A nanobody series against the nitrite reductase small subunit

The target was the bacterial nitrite reductase [NAD(P)H] small subunit: MDKGKGGKYMNTQQVNLGSIDQIGLGHGHCFIVEGKKIAVFRLRGGELKAIEHLCPHDQGPLADGMIGDGKVVCPLHGHKFDLSTGEGSEGRECVKVFKIEEKDGQIFVEVF

The starting nanobody, numbered sequentially along its chain, was: QVQLQESGGGLVQPGGSLRLSCAASGFTDHPSGMGWVRQAPGEGREWVSAINWISGRAYYADSVKGRFTIARDNVKNTLYLLMDSLKSDDTAVYYCARQAAGSRIDGLEYAYWGQGTQVTVSS

In silico complex, binder last:
Amino acid sequence: MDKGKGGKYMNTQQVNLGSIDQIGLGHGHCFIVEGKKIAVFRLRGGELKAIEHLCPHDQGPLADGMIGDGKVVCPLHGHKFDLSTGEGSEGRECVKVFKIEEKDGQIFVEVF
Amino acid sequence: QVQLQESGGGLVQPGGSLRLSCAASGFTDHPSGMGWVRQAPGEGREWVSAINWISGRAYYADSVKGRFTIARDNVKNTLYLLMDSLKSDDTAVYYCARQAAGSRIDGLEYAYWGQGTQVTVSS
Repeated sequence: MDKGKGGKYMNTQQVNLGSIDQIGLGHGHCFIVEGKKIAVFRLRGGELKAIEHLCPHDQGPLADGMIGDGKVVCPLHGHKFDLSTGEGSEGRECVKVFKIEEKDGQIFVEVF
Repeated sequence: QVQLQESGGGLVQPGGSLRLSCAASGFTDHPSGMGWVRQAPGEGREWVSAINWISGRAYYADSVKGRFTIARDNVKNTLYLLMDSLKSDDTAVYYCARQAAGSRIDGLEYAYWGQGTQVTVSS
């Protein structure tokens, strides 16, 4: 495609994480994207959700947590985080939520 | 360049009201949380209020509960602090602040800070 004059980078910063089959329904998986750990969850309805992998309280691996009612439970101390808002239920903690979509069986996430 | 720019400060009488605004520009993503922190002359920084950007849930320091209201406008990328029933103790420079990564929202763990807007409450 035409390169145009003067460089620019105004496009969406999506990263392809590979096949959706890496994640079982009802489960999460940790991806490392340019050094950042991202927990991606595949909900029973087929929706994808993506949040920071490390719990801000105790560094617990959120991708390994149990999911239900739109939340994940950190496996270390049971802190719950809303997968849509990042809001923590135990304290005033908030994790970053990333935009994510599935296209043609592939996972795309906006990390930056 | 990312930037947070506060406005709306000024001189007001005790019992008066002000609305602070914080315009965010240059960010390519939504914040997880944003907040307001104040610093009175000769004092350390004091967390005032924060908001979960997605849900809109608000958090307040005990010293301002019932008097201050935090709000955000997703379309304009702007954070607000409505301050009512102002007291001389509220005199401070008010900073807008934003998280870069998830952390506690009710403290000083912010990655980006504005330059501040002065609020002076004097009789």

All structures and binding effects here were computed rather than measured, and the predictions may be mistaken.

Round 1 made the change I54Y in the binder's CDR2, replacing a branched aliphatic side chain with a larger aromatic one. Ile54 had no dependable contacts, because the starting design could not be placed reliably on the target. The calculation disfavored the change. The tyrosine variant was also uncertainly placed, so contacts offered no explanation, and the start remained the running best.

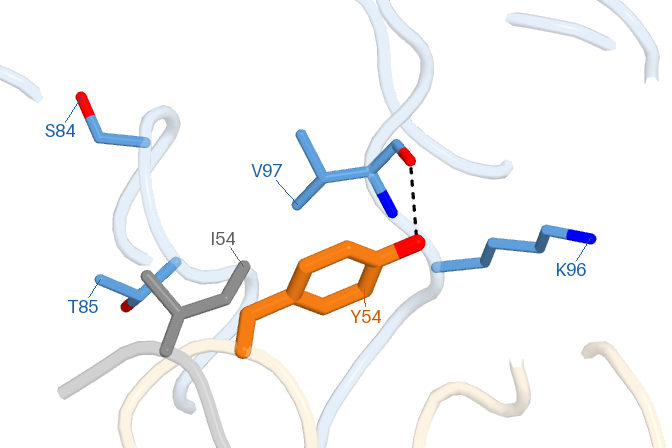
Close-up of I54Y, with the old side chain in gray, the new one in orange, and target Ser84, Thr85, Lys96 and Val97 in blue. Here and below, any dashes link polar atoms that lie close in one sampled model; the discussion ignores those that don't recur across predictions.

Round 2 tried H30D, putting an acid into CDR1 in place of a histidine with no established partner. The calculation was essentially indifferent, and the change was not kept. Asp30 only grazed target Lys99, perhaps too lightly for their opposite charges to matter in this background.

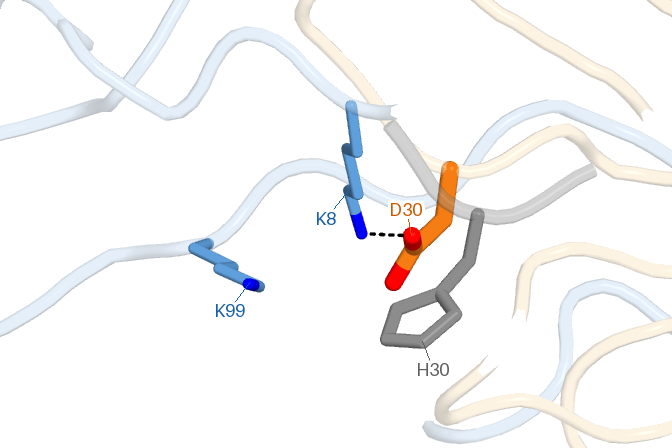
H30D is shown with target Lys8 and Lys99.

In round 3, S55T added a methyl group to CDR2's Ser55, whose contacts were unresolved. It was disfavored relative to the start, and no trustworthy arrangement emerged. Since threonine retained the hydroxyl, the extra bulk was a plausible cause.

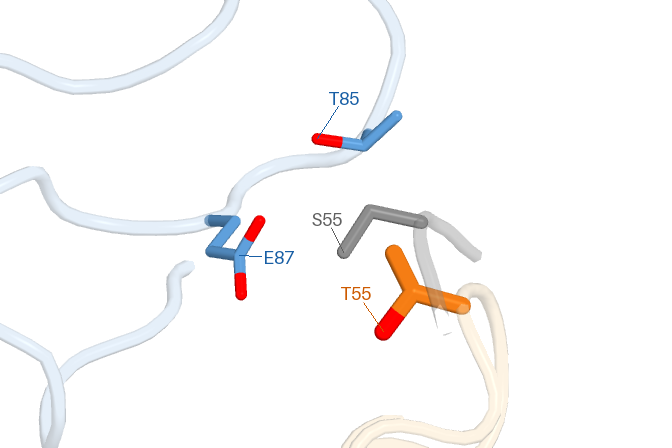
Close-up of S55T with target Thr85 and Glu87.

Round 4 moved to CDR3 with G102H, at a glycine that had no known place on the target. The calculation preferred the running best. His102 could not be assigned contacts either, though a ring in place of glycine might have crowded the loop or restricted its backbone.

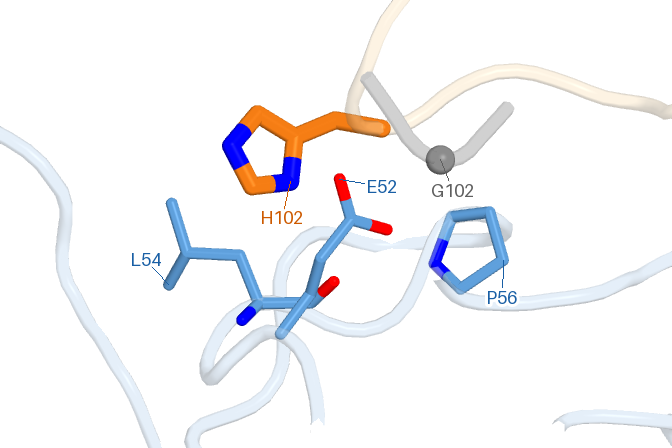
G102H is shown with target Glu52, Leu54 and Pro56, with the old binder laid onto the new pose.

Round 5, D29G, removed the acidic side chain of Asp29 in CDR1, whose partners were likewise undefined. This change was disfavored, and the complex stayed uncertain. Losing the charge or loosening the loop could each have contributed.

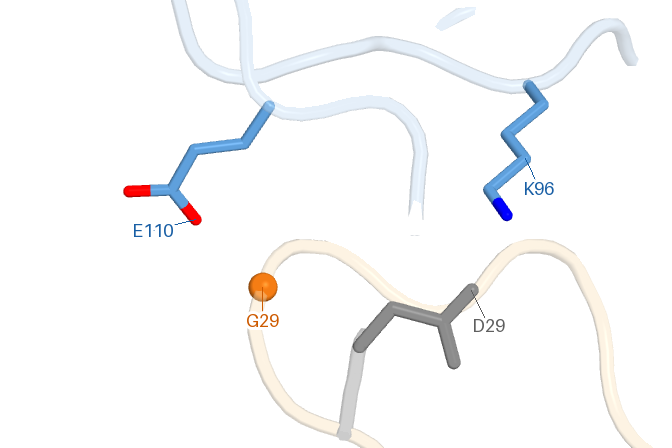
Close-up of D29G with target Lys96 and Glu110.

Round 6 returned to the binder's unplaced Ser55 with S55K, introducing a long, positively charged side chain. The calculation came out against it. No salt bridge or other contact could be established for Lys55, so the effects of length and charge could not be separated.

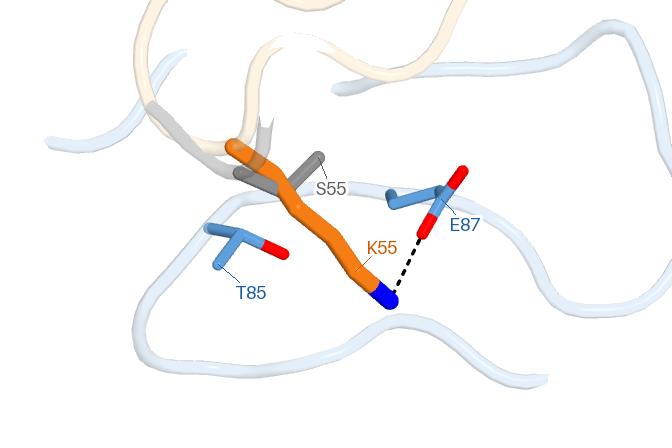
S55K is shown with target Thr85 and Glu87.

In round 7, S32N exchanged a small CDR1 hydroxyl, with no firm contacts in the start, for an amide. The variant was disfavored. Its position on the target was doubtful, leaving the larger size of asparagine as only a possible reason.

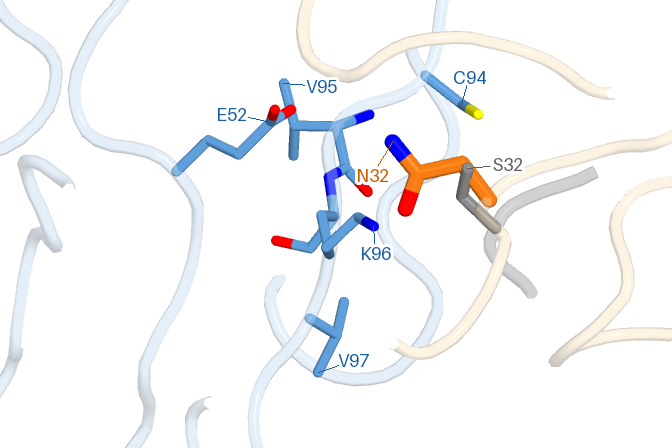
Close-up of S32N with target Glu52, Cys94, Val95, Lys96 and Val97.

Round 8 tested S55I, placing a branched hydrophobic group where the binder's serine had no defined partner. The calculation favored the start over it. The model gave Ile55 no reliable contacts, but chemically different replacements had now fared alike here, which suggested a limit on size.

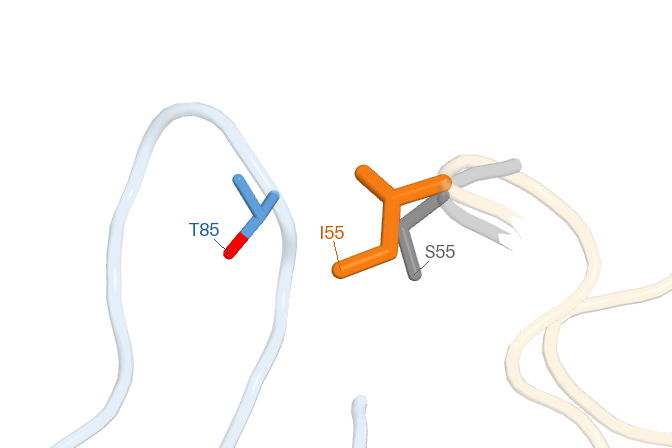
S55I is shown with target Thr85, with the old binder superimposed on the new pose.

Round 9 introduced a negative charge through S32D, at a binder serine whose surroundings remained unsettled. Aspartate was disfavored by the calculation. No dependable interface was available to explain this, although the similar result with neutral asparagine argued against charge as the sole cause.

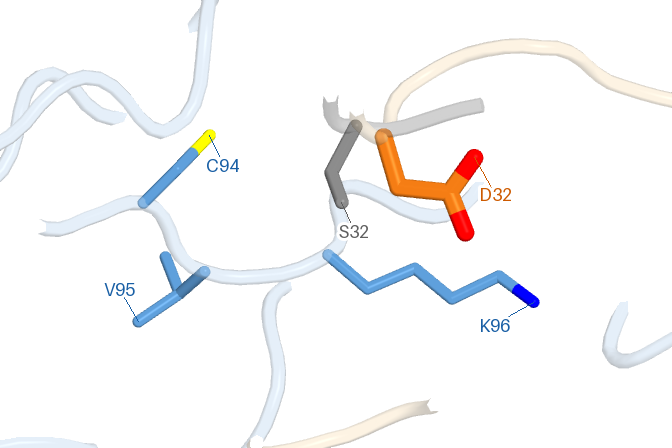
Close-up of S32D with target Cys94, Val95 and Lys96.

Round 10 reversed a charge in CDR3 with R104D. What Arg104 touched in the start was unknown. The calculation disfavored the reversal, and the variant found no convincing position. Either the opposite charge or the shorter reach might have been responsible.

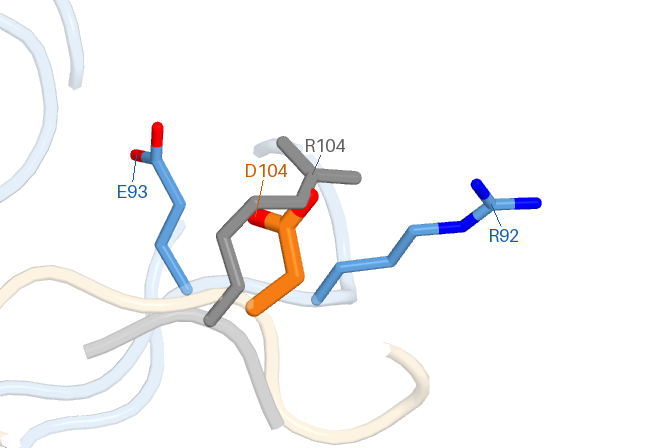
R104D is shown with target Arg92 and Glu93.

In round 11, S55N put a polar amide at the binder's Ser55, still without assignable contacts. It was disfavored against the running best. The geometry remained unclear, but staying polar apparently did not compensate for being larger than serine.

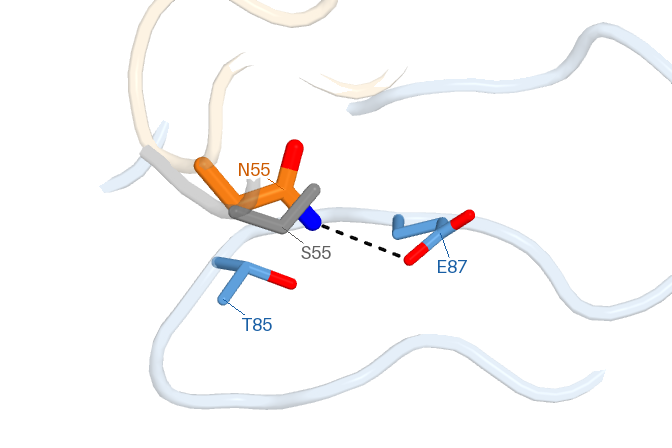
Close-up of S55N with target Thr85 and Glu87.

Round 12, D29F, traded the carboxylate of the binder's Asp29, with its undetermined partners, for an aromatic ring. The calculation preferred aspartate. Phe29 could not be located with confidence, but both it and glycine had removed the negative charge, a possible common cause.

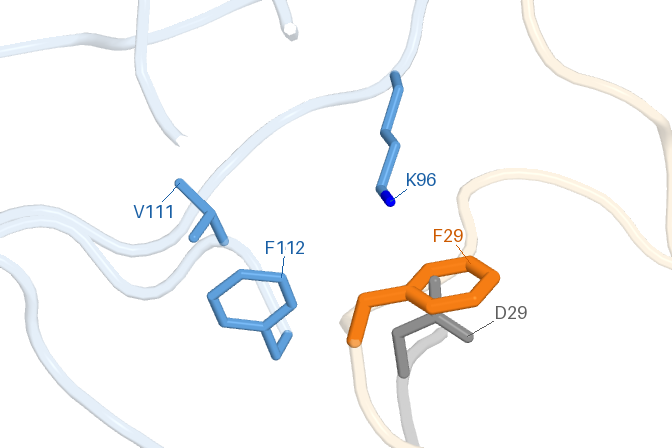
D29F is shown with target Lys96, Val111 and Phe112.

Round 13 tried S32E, a longer acid in place of the binder's still unplaced Ser32. This was disfavored, leaving the start as the running best. Contacts were again too uncertain to interpret, though each larger side chain tried here had fared worse, as might be expected if room were limited.

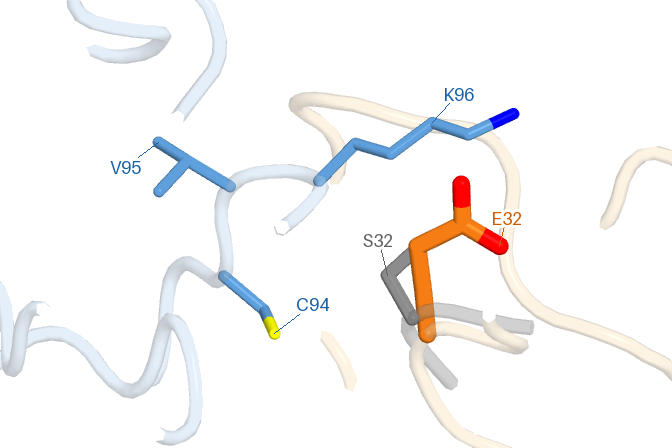
Close-up of S32E with target Cys94, Val95 and Lys96.

Round 14 made the change S103G, removing a CDR3 side chain that had no established contacts. The calculation favored it by a large margin, and it became the running best. The nanobody now took a defined position, with a hydrogen bond between the backbones of binder Gly103 and target Cys94. Glycine can adopt backbone angles that are costly for other residues, so it may have let CDR3 settle against this target loop.

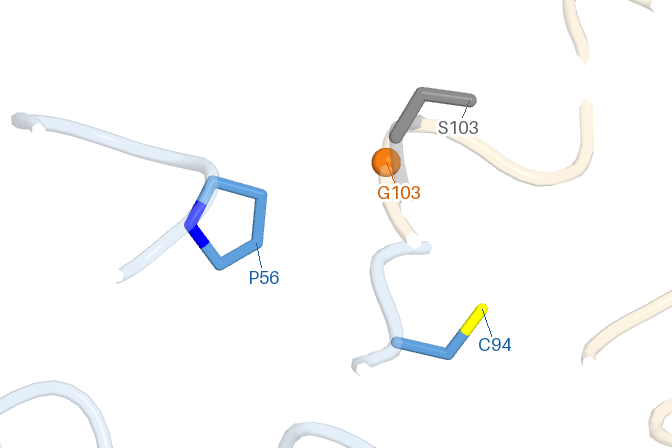
S103G is shown with target Pro56 and Cys94.

Round 15 added S55A to the design carrying Gly103, in which binder Ser55 rested against target Thr85. The calculation neither favored nor disfavored it, and serine stayed. Ala55 kept the contact with Thr85, while binder Asn52 lost its hydrogen bond to that residue's backbone. Small size therefore seemed more important than the hydroxyl at position 55, although the larger residues had all been tested before S103G.

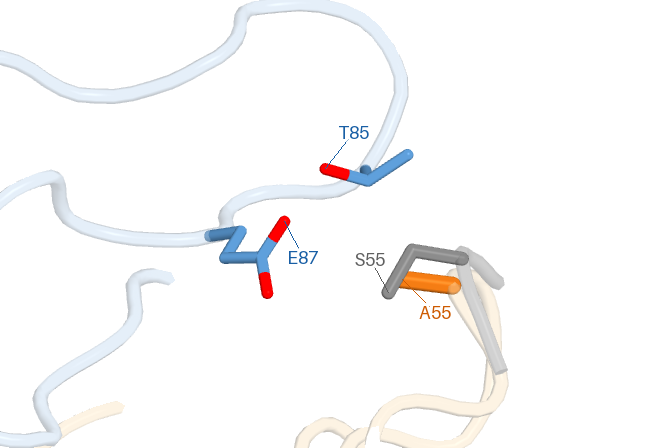
Close-up of S55A with target Thr85 and Glu87.

In round 16, G103W placed a bulky indole on the binder residue whose backbone bonded to target Cys94. The change was disfavored, and glycine was retained. Trp103 preserved the backbone bond and also packed against Cys94. New packing appeared between binder Ser32, Asn52 and Ile105 and target Lys96, Glu87 and Cys94, respectively. However, binder Arg57 lost its salt bridge to target Glu87, and binder Tyr59 lost both its hydrogen bond to Glu87 and its contact with target Arg92. The ring probably shifted the nanobody, gaining packing at the expense of more valuable CDR2 interactions.

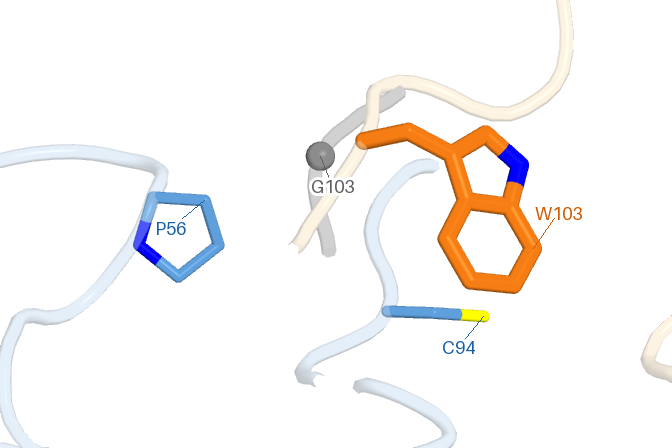
G103W is shown with target Pro56 and Cys94.

Round 17 applied H30D to the Gly103 design, where the backbone of binder His30 formed a hydrogen bond to target Lys96. The change was favored by the calculation and carried forward. Asp30 made the same backbone bond, so direct contacts did not explain the gain. A general attraction between the acid and nearby target lysines was one possibility. The same change had made little difference in round 2, suggesting that its value depended on the binder already being well seated.

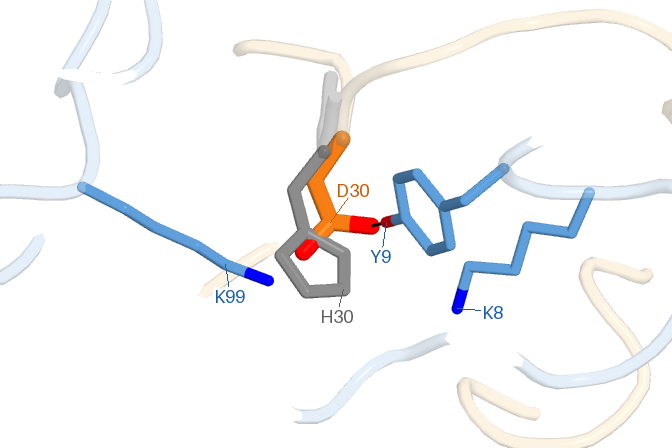
Close-up of H30D with target Lys8, Tyr9 and Lys99.

Round 18 tested S32G on the running best, which now held Asp30 and Gly103. Binder Ser32 had only brushed target Cys94, Val95 and Lys96. The calculation disfavored removing its side chain, and serine was kept. Gly32 retained just a faint contact with Cys94, and binder Asp30 lost its backbone bond to Lys96. Meanwhile, binder Asp29 gained packing against Lys96, and binder Arg104 gained a hydrogen bond to the backbone of target Arg92. Taken with the earlier substitutions, this suggested that serine was small enough to fit while holding CDR1 in shape better than glycine.

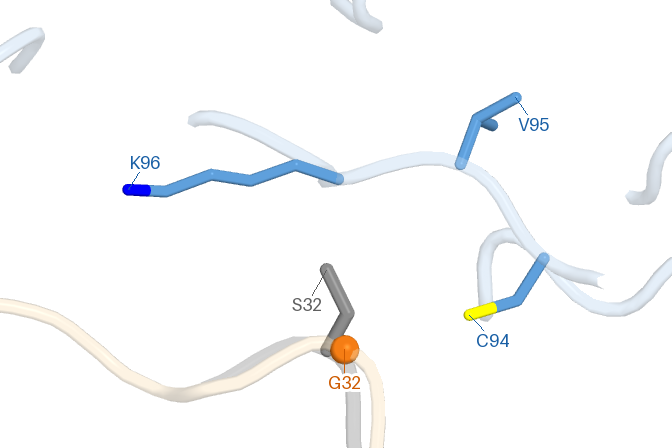
S32G is shown with target Cys94, Val95 and Lys96.

Round 19 made the change I105Y in CDR3. Ile105 lay against target Arg92, and their backbones shared a hydrogen bond. The calculation favored tyrosine, making this variant the running best. Tyr105 kept both interactions and extended its packing to target Glu93 and Cys94. Its broad ring probably covered more of the target loop without disturbing the backbone pairing.

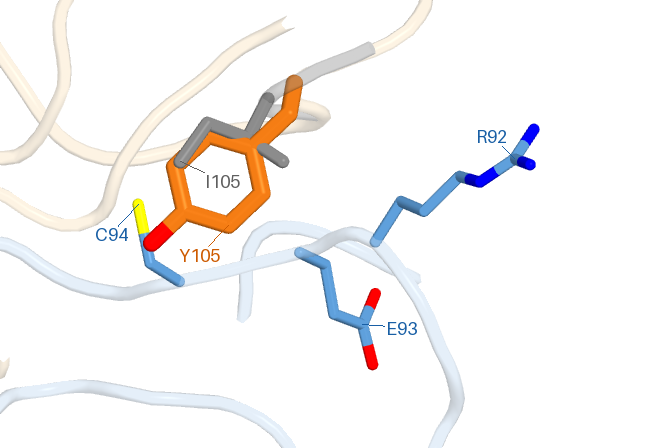
Close-up of I105Y with target Arg92, Glu93 and Cys94.

The best design overall combined H30D, S103G and I105Y. The calculation strongly favored it over the start, and its interface was predicted with confidence.

Its sequence was: QVQLQESGGGLVQPGGSLRLSCAASGFTDDPSGMGWVRQAPGEGREWVSAINWISGRAYYADSVKGRFTIARDNVKNTLYLLMDSLKSDDTAVYYCARQAAGGRYDGLEYAYWGQGTQVTVSS

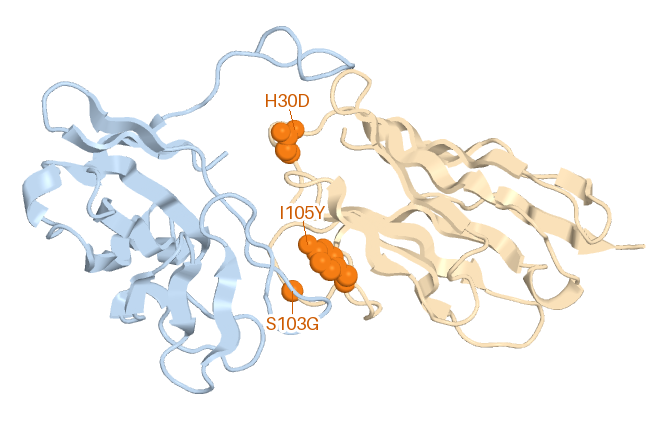
The whole final complex is shown with the target in pale blue, the binder in pale orange, and the side chains that differ from the start as orange spheres.

The predictions favored a binder that paired its CDR3 backbone with the target loop from Arg92 to Cys94. Binder Gly103 bonded to Cys94, and Tyr105 bonded to Arg92 while packing along that stretch. The backbone of binder Gly102 also reached target Glu52, a strand residue in a site otherwise made of loops. The preferred pattern was glycine at 102 and 103, arginine over aspartate at 104, and the aromatic tyrosine over isoleucine at 105.

Around that pairing, the predictions favored complementary charges supported by packing. Target Arg92 formed a salt bridge with binder Asp106, lay against Trp47 and Tyr59, and bonded to the backbone of Tyr60. Binder Lys65 placed a like charge near it, a possible liability that was never tested. Target Glu87 took a salt bridge from binder Arg57 and a hydrogen bond from Tyr59. In CDR1, acids were preferred at 29 and 30, with Asp29 forming a salt bridge to target Lys96 and the Asp30 backbone bonding to the same lysine, while binder Thr28 rested on target Phe112.

Near target Thr85, the favored arrangement was compact. Binder Asn52 bonded to its backbone, the aliphatic Ile54 packed against it and target Val97, and either serine or alanine served at 55. The predictions argued against tyrosine at 54, larger side chains at 55, replacing Ser32 with glycine or a larger polar residue, and removing the acid at 29, although most of those comparisons came from uncertain complexes. They also argued against bulk at the CDR3 glycines, where added packing at 103 came with the loss of the polar contacts to target Glu87.